# Residue replacements in a minibinder against a Streptomyces NTF2 family protein

The target was a nuclear transport factor 2 family protein from Streptomyces, with this sequence: MAETDAAVREAIECELRLLAPEVRRSPELLGSLLHPQFTEFGYSGRRWNRESIVAELTERPVPVRPVTTTGMQGVRLADDLVHLTFDTDHNGRLAHRSSLWRRTGDGWLLWFHQATPFRRPQE

The starting design was a 77-residue minibinder: SLYGEIVMEFFDDLLAEMRADPEVKPEDIKFAEEMKELAKKLNDQEQQGLLEVVLKYLKKMGNPKVLQVFYDNFPEL

In silico complex, binder last:
């Protein structure tokens, strides 16, 4: 079996940690996974950066919904850069997602994320 | 547009939750009804701006069940 690049595996672990409920509930923990220059085009079409995401989570008085992740794939684009693609299901709300993780010091920080909402093909 | 459909579904969910909650005031329901009607006339970009206004309004209401409708329809990640 082909062995996955260690950098890719590490980035995937970071992505899954970012999606974990305990991290998504914690502005401190979630913010610690984001690069200072992080940007995102979110599910709603809103532009986010590290400060605005952390502020939103700090002001969010409601529970975080579970997320199902499928189709995780990764490609190492450079020594310090991994591109991940995957799909998510947020309580029936589907999105294709792309993440760029950068090696920063002794860990990985999320540099860029984009969600593209989609509908299941007609049933 | 897909975004427009998502926005309309949000307003439907929002109004259903508001109308079912006895603590929600008639003026809050009227606000949501007016925003829904306005959204029908807006393009995707303008709808994004409208949703920011709606979110700020919902946060000021201080009703977690109503606010949850917004976050359920528009995950932050």
């Amino acid at each position: 079996m082909a062995e996955t690049d260690a950098a890719v595996r590490e980035a995937i672990e970071c992505e899954l940690r970012l999606l974990a409920p305990e991290v998504r509930r914690s502005p401190e923990l979630l913010g610690s996974l984001l690069h200072p220059q992080f940007t995102e085009f979110g599910y709603s079409g809103r532009r986010w950066n590290r400060e605005s995401i952390v502020a939103e989570l700090t002001e969010r008085p409601v529970p975080v919904r579970p997320v199902t992740t499928t189709g995780m794939q990764g490609v190492r684009l450079a020594d310090d850069l991994v591109h991940l693609t995957f799909d998510t299901d947020h309580n029936g709300r589907l999105a294709h997602r792309s993440s760029l993780w950068r090696r920063t010091g002794d860990g990985w920080l999320l540099w860029f994320h984009q969600a593209t909402p989609f509908r299941r093909p007609q049933e | 547009s897909l975004y427009g459909e998502i926005v309309m579904e949000f307003f439907d969910d929002l109004l259903a939750e508001m109308r079912a909650d006895p603590e929600v005031k008639p003026e809050d329901i009227k606000f949501a009804e007016e925003m829904k009607e306005l959204a029908k006339k807006l393009n995707d970009q303008e709808q994004q701006g409208l949703l920011e206004v709606v979110l700020k309004y919902l946060k000021k209401m201080g009703n977690p069940k109503v606010l949850q409708v917004f976050y359920d329809n528009f995950p932050e990640l």

Every structure here, and every gain, loss or tie, was computed rather than measured.

On the binder's first helix, Leu2, Tyr3 and Ile6 rested against target Arg119, Ser44 and Pro117, while Glu9 and Asp13 formed salt bridges with target Arg119 and Arg93. The third helix touched target Gly45 and Glu56, and the fourth lay along the target loop from Arg60 to Arg65. The binder ended in a tail, Asn73 to Leu77, which met target residues including Leu30, Tyr43, Trp48, Ile53 and His90.

Round 1. Changing binder glutamine 48 to methionine was predicted to gain affinity over the starting design. Both side chains lay against target Gly45 from the third helix, so the local contacts did not explain the gain. Farther away, the backbone of binder Pro75 acquired a hydrogen bond to target Arg97, while binder Tyr71 lost one to target Glu56. Met48 was carried forward.

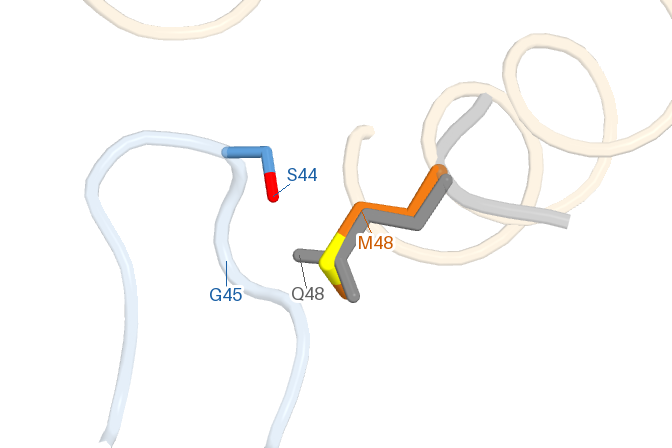
Glutamine 48 to methionine beside target Ser44 and Gly45, with the old side chain gray, the new one orange and target residues blue. Each close-up shows one of several predicted models, with close polar atoms joined by dashes; the text follows the consensus of the predictions, so the two can differ.

Round 2. With tyrosine 3 to serine and isoleucine 6 to asparagine, the binder was expected to bind far less tightly than the best design so far. Tyr3 had touched target Ser44 and hydrogen-bonded to its backbone, and Ile6 had covered target Tyr43 and Pro117. The variant could not be placed reliably on the target, so its contacts were unknown. Smaller polar side chains may have deprived the first helix of its footing. Neither was kept.

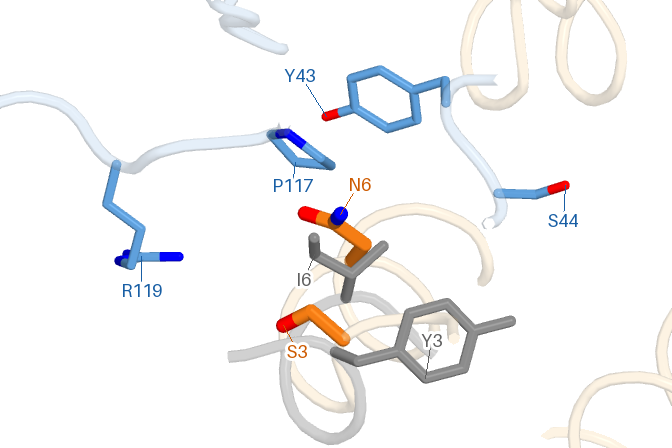
Tyrosine 3 to serine and isoleucine 6 to asparagine, with target Tyr43, Ser44 and Pro117.

Round 3. A binder carrying isoleucine 6 to methionine and phenylalanine 74 to isoleucine was set against the best design so far, and its modelled binding was inferior. Met6 still met target Tyr43 and Pro117. In the tail, Ile74 retained target Ser44 but lost the contact with target Tyr43 and a backbone hydrogen bond to target Arg60. Those losses may have mattered, but either replacement could have been responsible, and both were dropped.

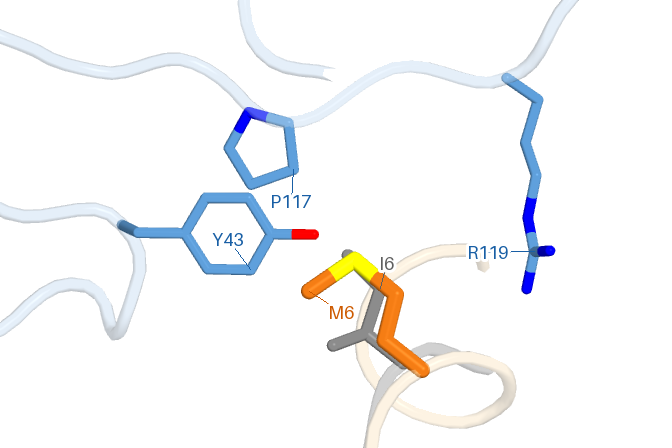
Isoleucine 6 to methionine, with target Tyr43, Pro117 and Arg119.

Round 4. With proline 75 to phenylalanine in the binder's tail, predicted affinity increased. Proline had touched target Tyr43 and His90. Phenylalanine left Tyr43, kept His90 and reached target Leu19, Arg24 and Val67, preserving the backbone hydrogen bond to target Arg97. The larger ring probably filled a partly hydrophobic space that proline could not. Binder Glu52 also gained a salt bridge to target Arg46. Phe75 joined Met48 in the best design so far.

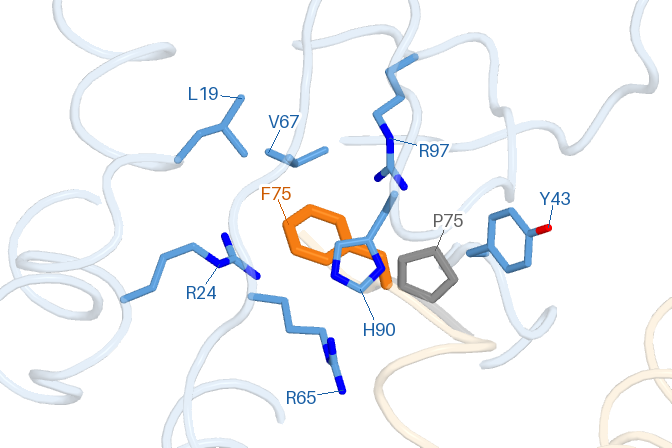
Proline 75 to phenylalanine among target Leu19, Arg24, Val67 and His90.

Round 5. Leucine 2 to phenylalanine with asparagine 73 to phenylalanine gave a binder computed as likely looser than the best design so far. Phe2 extended leucine's contact with target Arg119 to Pro117 and Phe118. Phe73 leaned on target Arg93 but could not supply asparagine's hydrogen bond to it. The added nonpolar contact perhaps failed to repay that loss, although the replacements were not separated. Both were discarded.

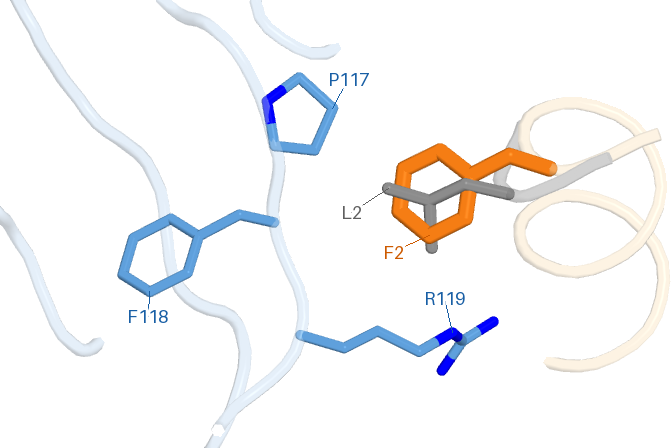
Leucine 2 to phenylalanine, with target Pro117, Phe118 and Arg119.

Round 6. Changing binder tyrosine 71 to leucine was predicted to lose affinity. From the fourth helix, tyrosine had spanned target Glu56, Arg60 and Val62 and hydrogen-bonded to Glu56. Leucine reached only Val62, and binder Leu67 lost touch with target Pro61. The site seemed to need tyrosine's reach and hydroxyl group, and Tyr71 stayed.

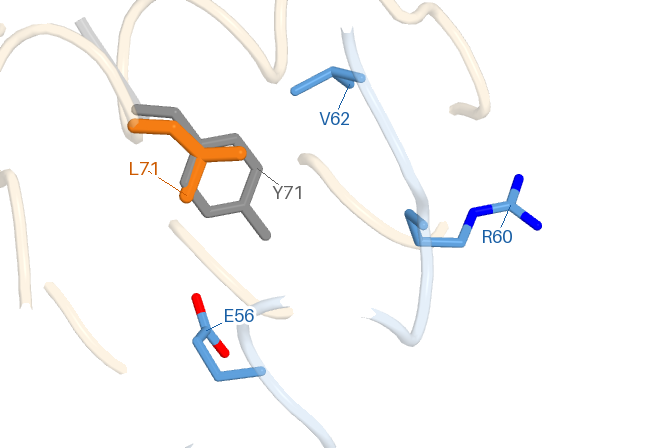
Tyrosine 71 to leucine, with target Glu56, Arg60 and Val62.

Round 7. The binder with isoleucine 6 to glutamine was expected to hold the target less tightly than the best design so far. Glutamine made a hydrogen bond to target Tyr43 in place of isoleucine's snug contact with target Tyr43 and Pro117. A polar group gives up bonds to water on entering an interface, so the new bond probably earned less than the hydrophobic contact had. Ile6 was retained.

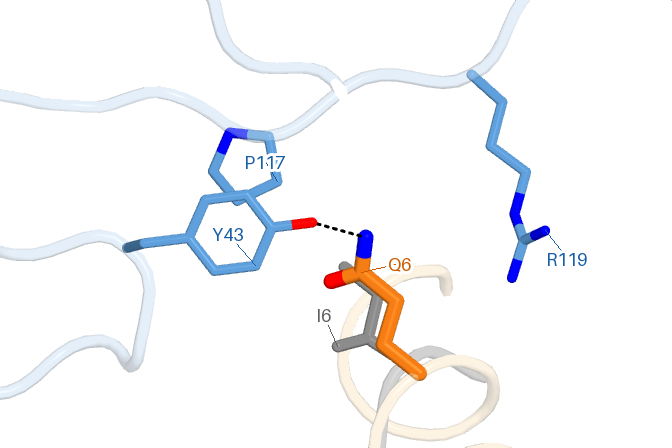
Isoleucine 6 to glutamine beside target Tyr43 and Pro117.

Round 8. Phenylalanine 74 to isoleucine and glutamate 76 to aspartate, both in the binder's tail, gave modelled binding inferior to that of the best design so far. This time Ile74 kept both target Tyr43 and Ser44. Asp76 preserved glutamate's hydrogen bonds and added one to target Trp48, but no longer nestled against Tyr43, and binder Leu77 lost target Ile53. The smaller side chains may have seated the tail less well, though neither could be blamed alone. The pair was dropped.

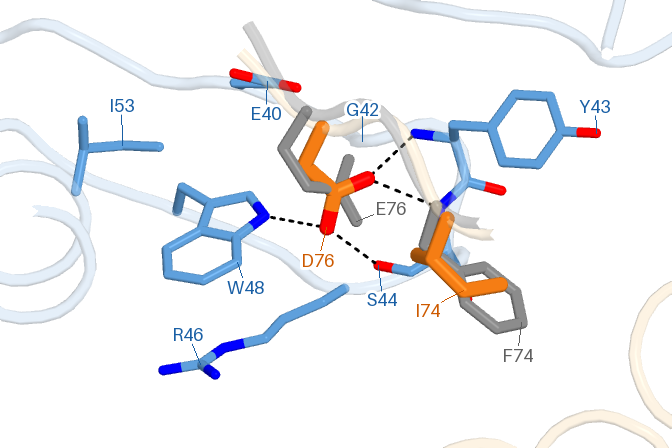
Phenylalanine 74 to isoleucine and glutamate 76 to aspartate, with target Tyr43, Ser44, Trp48 and Ile53.

Round 9. With phenylalanine 74 to leucine and phenylalanine 75 to tryptophan on the binder, predicted affinity decreased sharply. Leu74 still touched target Tyr43 and Ser44. Trp75 retained target Arg24, Val67 and His90, but lost target Leu19 and the backbone hydrogen bond to target Arg97. Tryptophan may have been too bulky to sit as phenylalanine did, although Leu74 could also have contributed. Both phenylalanines stayed.

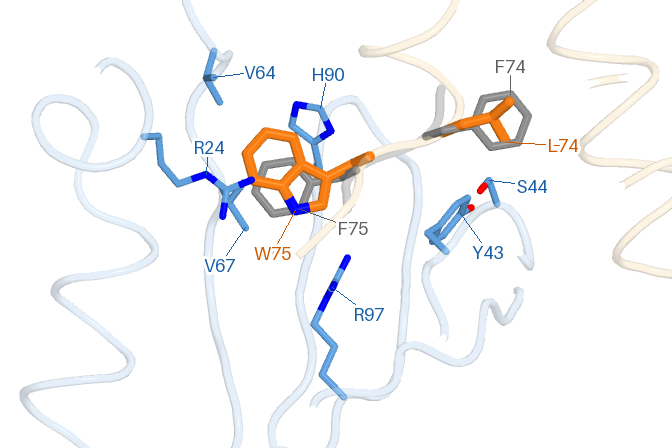
Phenylalanine 74 to leucine and phenylalanine 75 to tryptophan, with target Arg24, Tyr43, Val67 and His90.

Round 10. Glutamate 5 to proline produced a binder modelled as likely looser than the best design so far. Glutamate had only grazed target Arg119, and proline made fuller contact with it, while binder Asp72 lost contact with target Asn91. Proline lacks the backbone amide hydrogen used in helical bonding, so strain in the first helix was a possible cause. It was not kept.

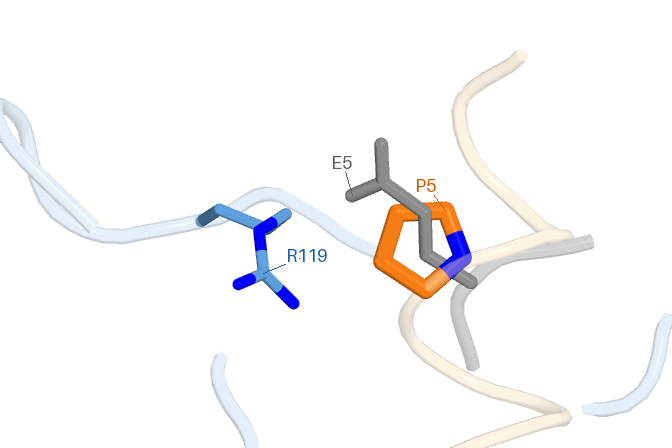
Glutamate 5 to proline beside target Arg119.

Round 11. The binder with asparagine 73 to tryptophan and glutamate 76 to leucine was predicted to lose a great deal of affinity. Trp73 lay against target Arg93 without the former hydrogen bond. Glu76 had fitted against target Gly42, Tyr43 and Trp48, hydrogen-bonding to the backbone of Tyr43 and Ser44 and to the Ser44 side chain. Leu76 merely brushed target Arg24 and Glu40. Removing polar anchors at both positions probably unsettled the tail, and neither replacement was adopted.

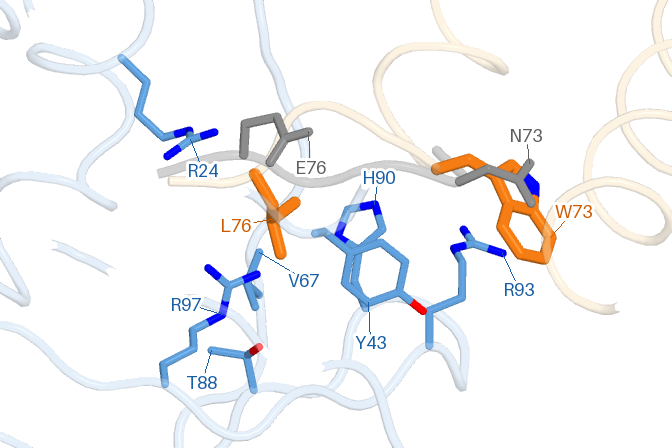
Asparagine 73 to tryptophan and glutamate 76 to leucine, with target Arg24, Tyr43 and Arg93.

Round 12. After leucine 2 to glutamine, the binder was expected to bind less tightly than the best design so far. Leucine had rested against target Arg119, whereas glutamine only skimmed target Pro117, Phe118 and Arg119. Arginine has a hydrocarbon stem beneath its charged tip, which may explain why leucine suited this spot. Leu2 remained.

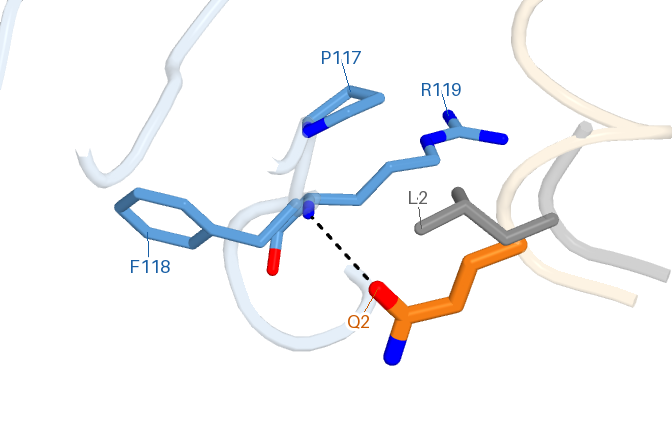
Leucine 2 to glutamine, with target Pro117, Phe118 and Arg119.

Round 13. When binder glutamate 5 to asparagine was set against the best design so far, computed binding was indistinguishable. Both side chains made only glancing contact with target Arg119. This suggested that proline's penalty in round 10 came from proline itself more than from the loss of charge. Glu5 was left in place.

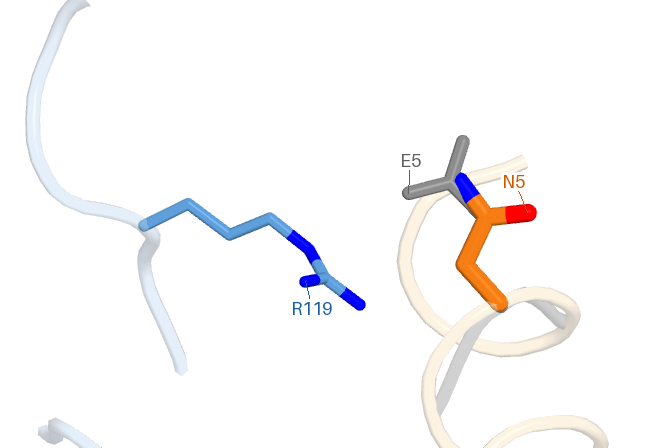
Glutamate 5 to asparagine beside target Arg119.

Round 14. With methionine 48 to glutamine and leucine 77 to methionine on the binder, predicted affinity increased over the best design so far. The restored Gln48 touched target Arg46 as well as Gly45. Like leucine, Met77 met target Leu18, Phe38 and Ile53 and made a backbone hydrogen bond to target Glu40. It gave up target His113 but reached target Leu30, Leu34 and Leu57. A long, flexible side chain plausibly fitted this hydrophobic pocket better, but Met77 was never tried alone, so the gain belonged to the pair. Both were carried forward with Phe75.

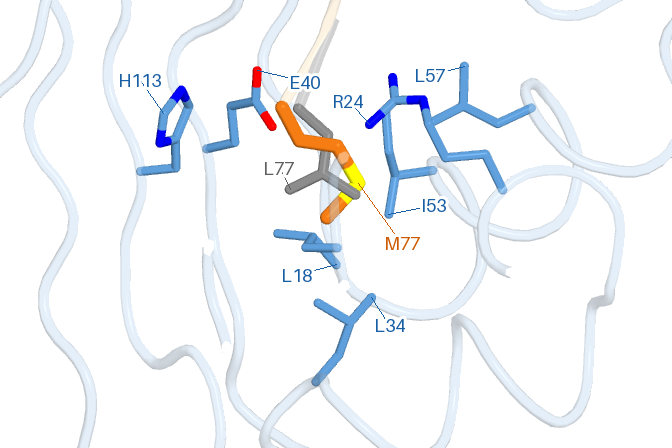
Leucine 77 to methionine among target Leu18, Leu34, Ile53 and Leu57.

Round 15. Asparagine 73 to aspartate gave a binder computed as likely far looser than the best design so far. Asparagine's hydrogen bond to target Arg93 became a salt bridge, and aspartate also hydrogen-bonded to target Asn91. However, binder Asp72 lost its backbone hydrogen bond to Asn91, and binder Leu67 left target Pro61. The cost of stripping water from a charge may have contributed, but the contacts did not fully explain so large a fall. Asn73 stayed.

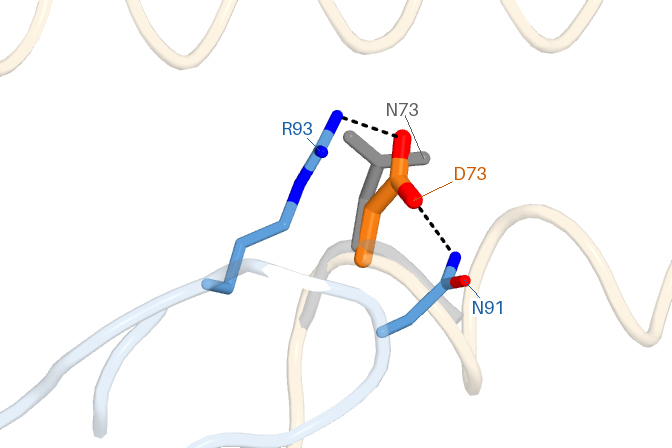
Asparagine 73 to aspartate, with target Asn91 and Arg93.

Round 16. Changing binder aspartate 21 to isoleucine was predicted to keep about the affinity of the best design so far. Neither residue made lasting contact with the target from this loop, which probably explained why such different chemistry mattered so little. The replacement was not taken up.

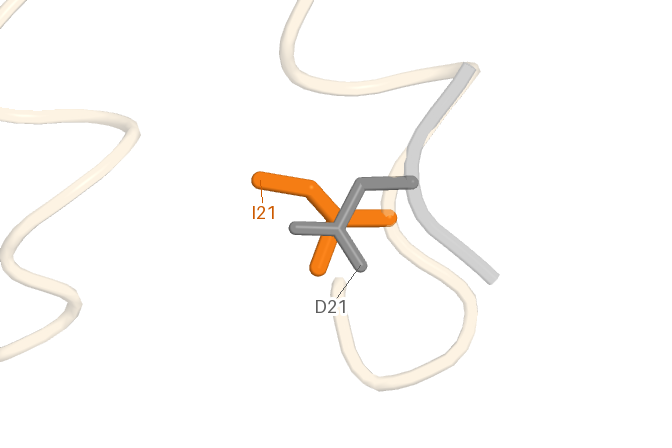
Aspartate 21 to isoleucine, with no target residue near enough to be drawn.

Round 17. With aspartate 13 to glutamate and alanine 16 to glutamate in its first helix, the binder was expected to bind about as well as the best design so far. Glu13 preserved the salt bridge to target Arg93, although binder Glu9 lost its own bridge to that residue. Position 16 had no regular target partner before or after. Either acid appeared adequate at position 13, and neither replacement was kept.

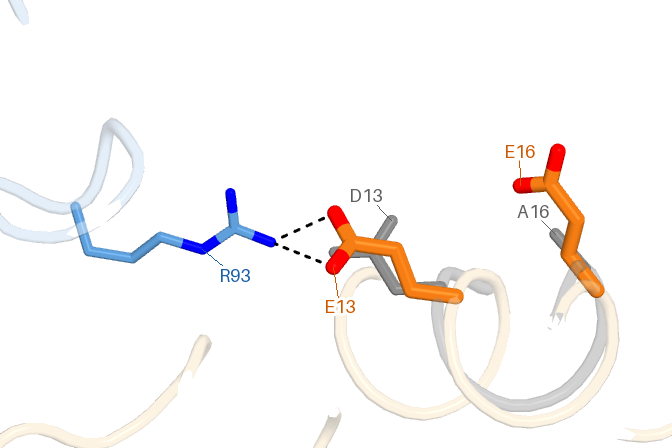
Aspartate 13 to glutamate and alanine 16 to glutamate, with target Arg93.

The overall best design came from round 14: SLYGEIVMEFFDDLLAEMRADPEVKPEDIKFAEEMKELAKKLNDQEQQGLLEVVLKYLKKMGNPKVLQVFYDNFFEM

It differed from the start only by proline 75 to phenylalanine and leucine 77 to methionine. Its predicted binding was far better than the starting design's, and its interface was modelled with confidence.

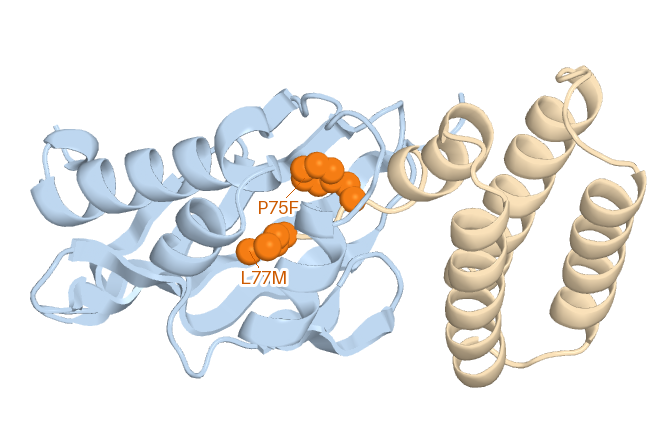
The final complex, with the target pale blue, the binder pale orange and the side chains that differ from the start as orange spheres.

Against this target, the predictions favored a binder tail that combined well-fitted hydrophobic side chains with polar anchors. That meant phenylalanine at 75 against target Leu19, Val67 and His90, and methionine at 77 in the pocket around target Leu34 and Phe38, the latter tested only together with binder Gln48. It also meant a neutral asparagine at 73 bonding to target Arg93 and, on the evidence of paired replacements, phenylalanine at 74 and glutamate at 76 against target Tyr43 and Ser44.

On the binder's helices, the predictions favored aliphatic side chains at 2 and 6 and tyrosine at 71, with Tyr3 and the acids at 9 and 13 retaining their target partners. They argued against polar residues at 2 or 6, proline at 5, leucine at 71 and aspartate at 73, and against the combinations that put an aromatic ring at 73, an aliphatic residue at 74, tryptophan at 75, or leucine or aspartate at 76.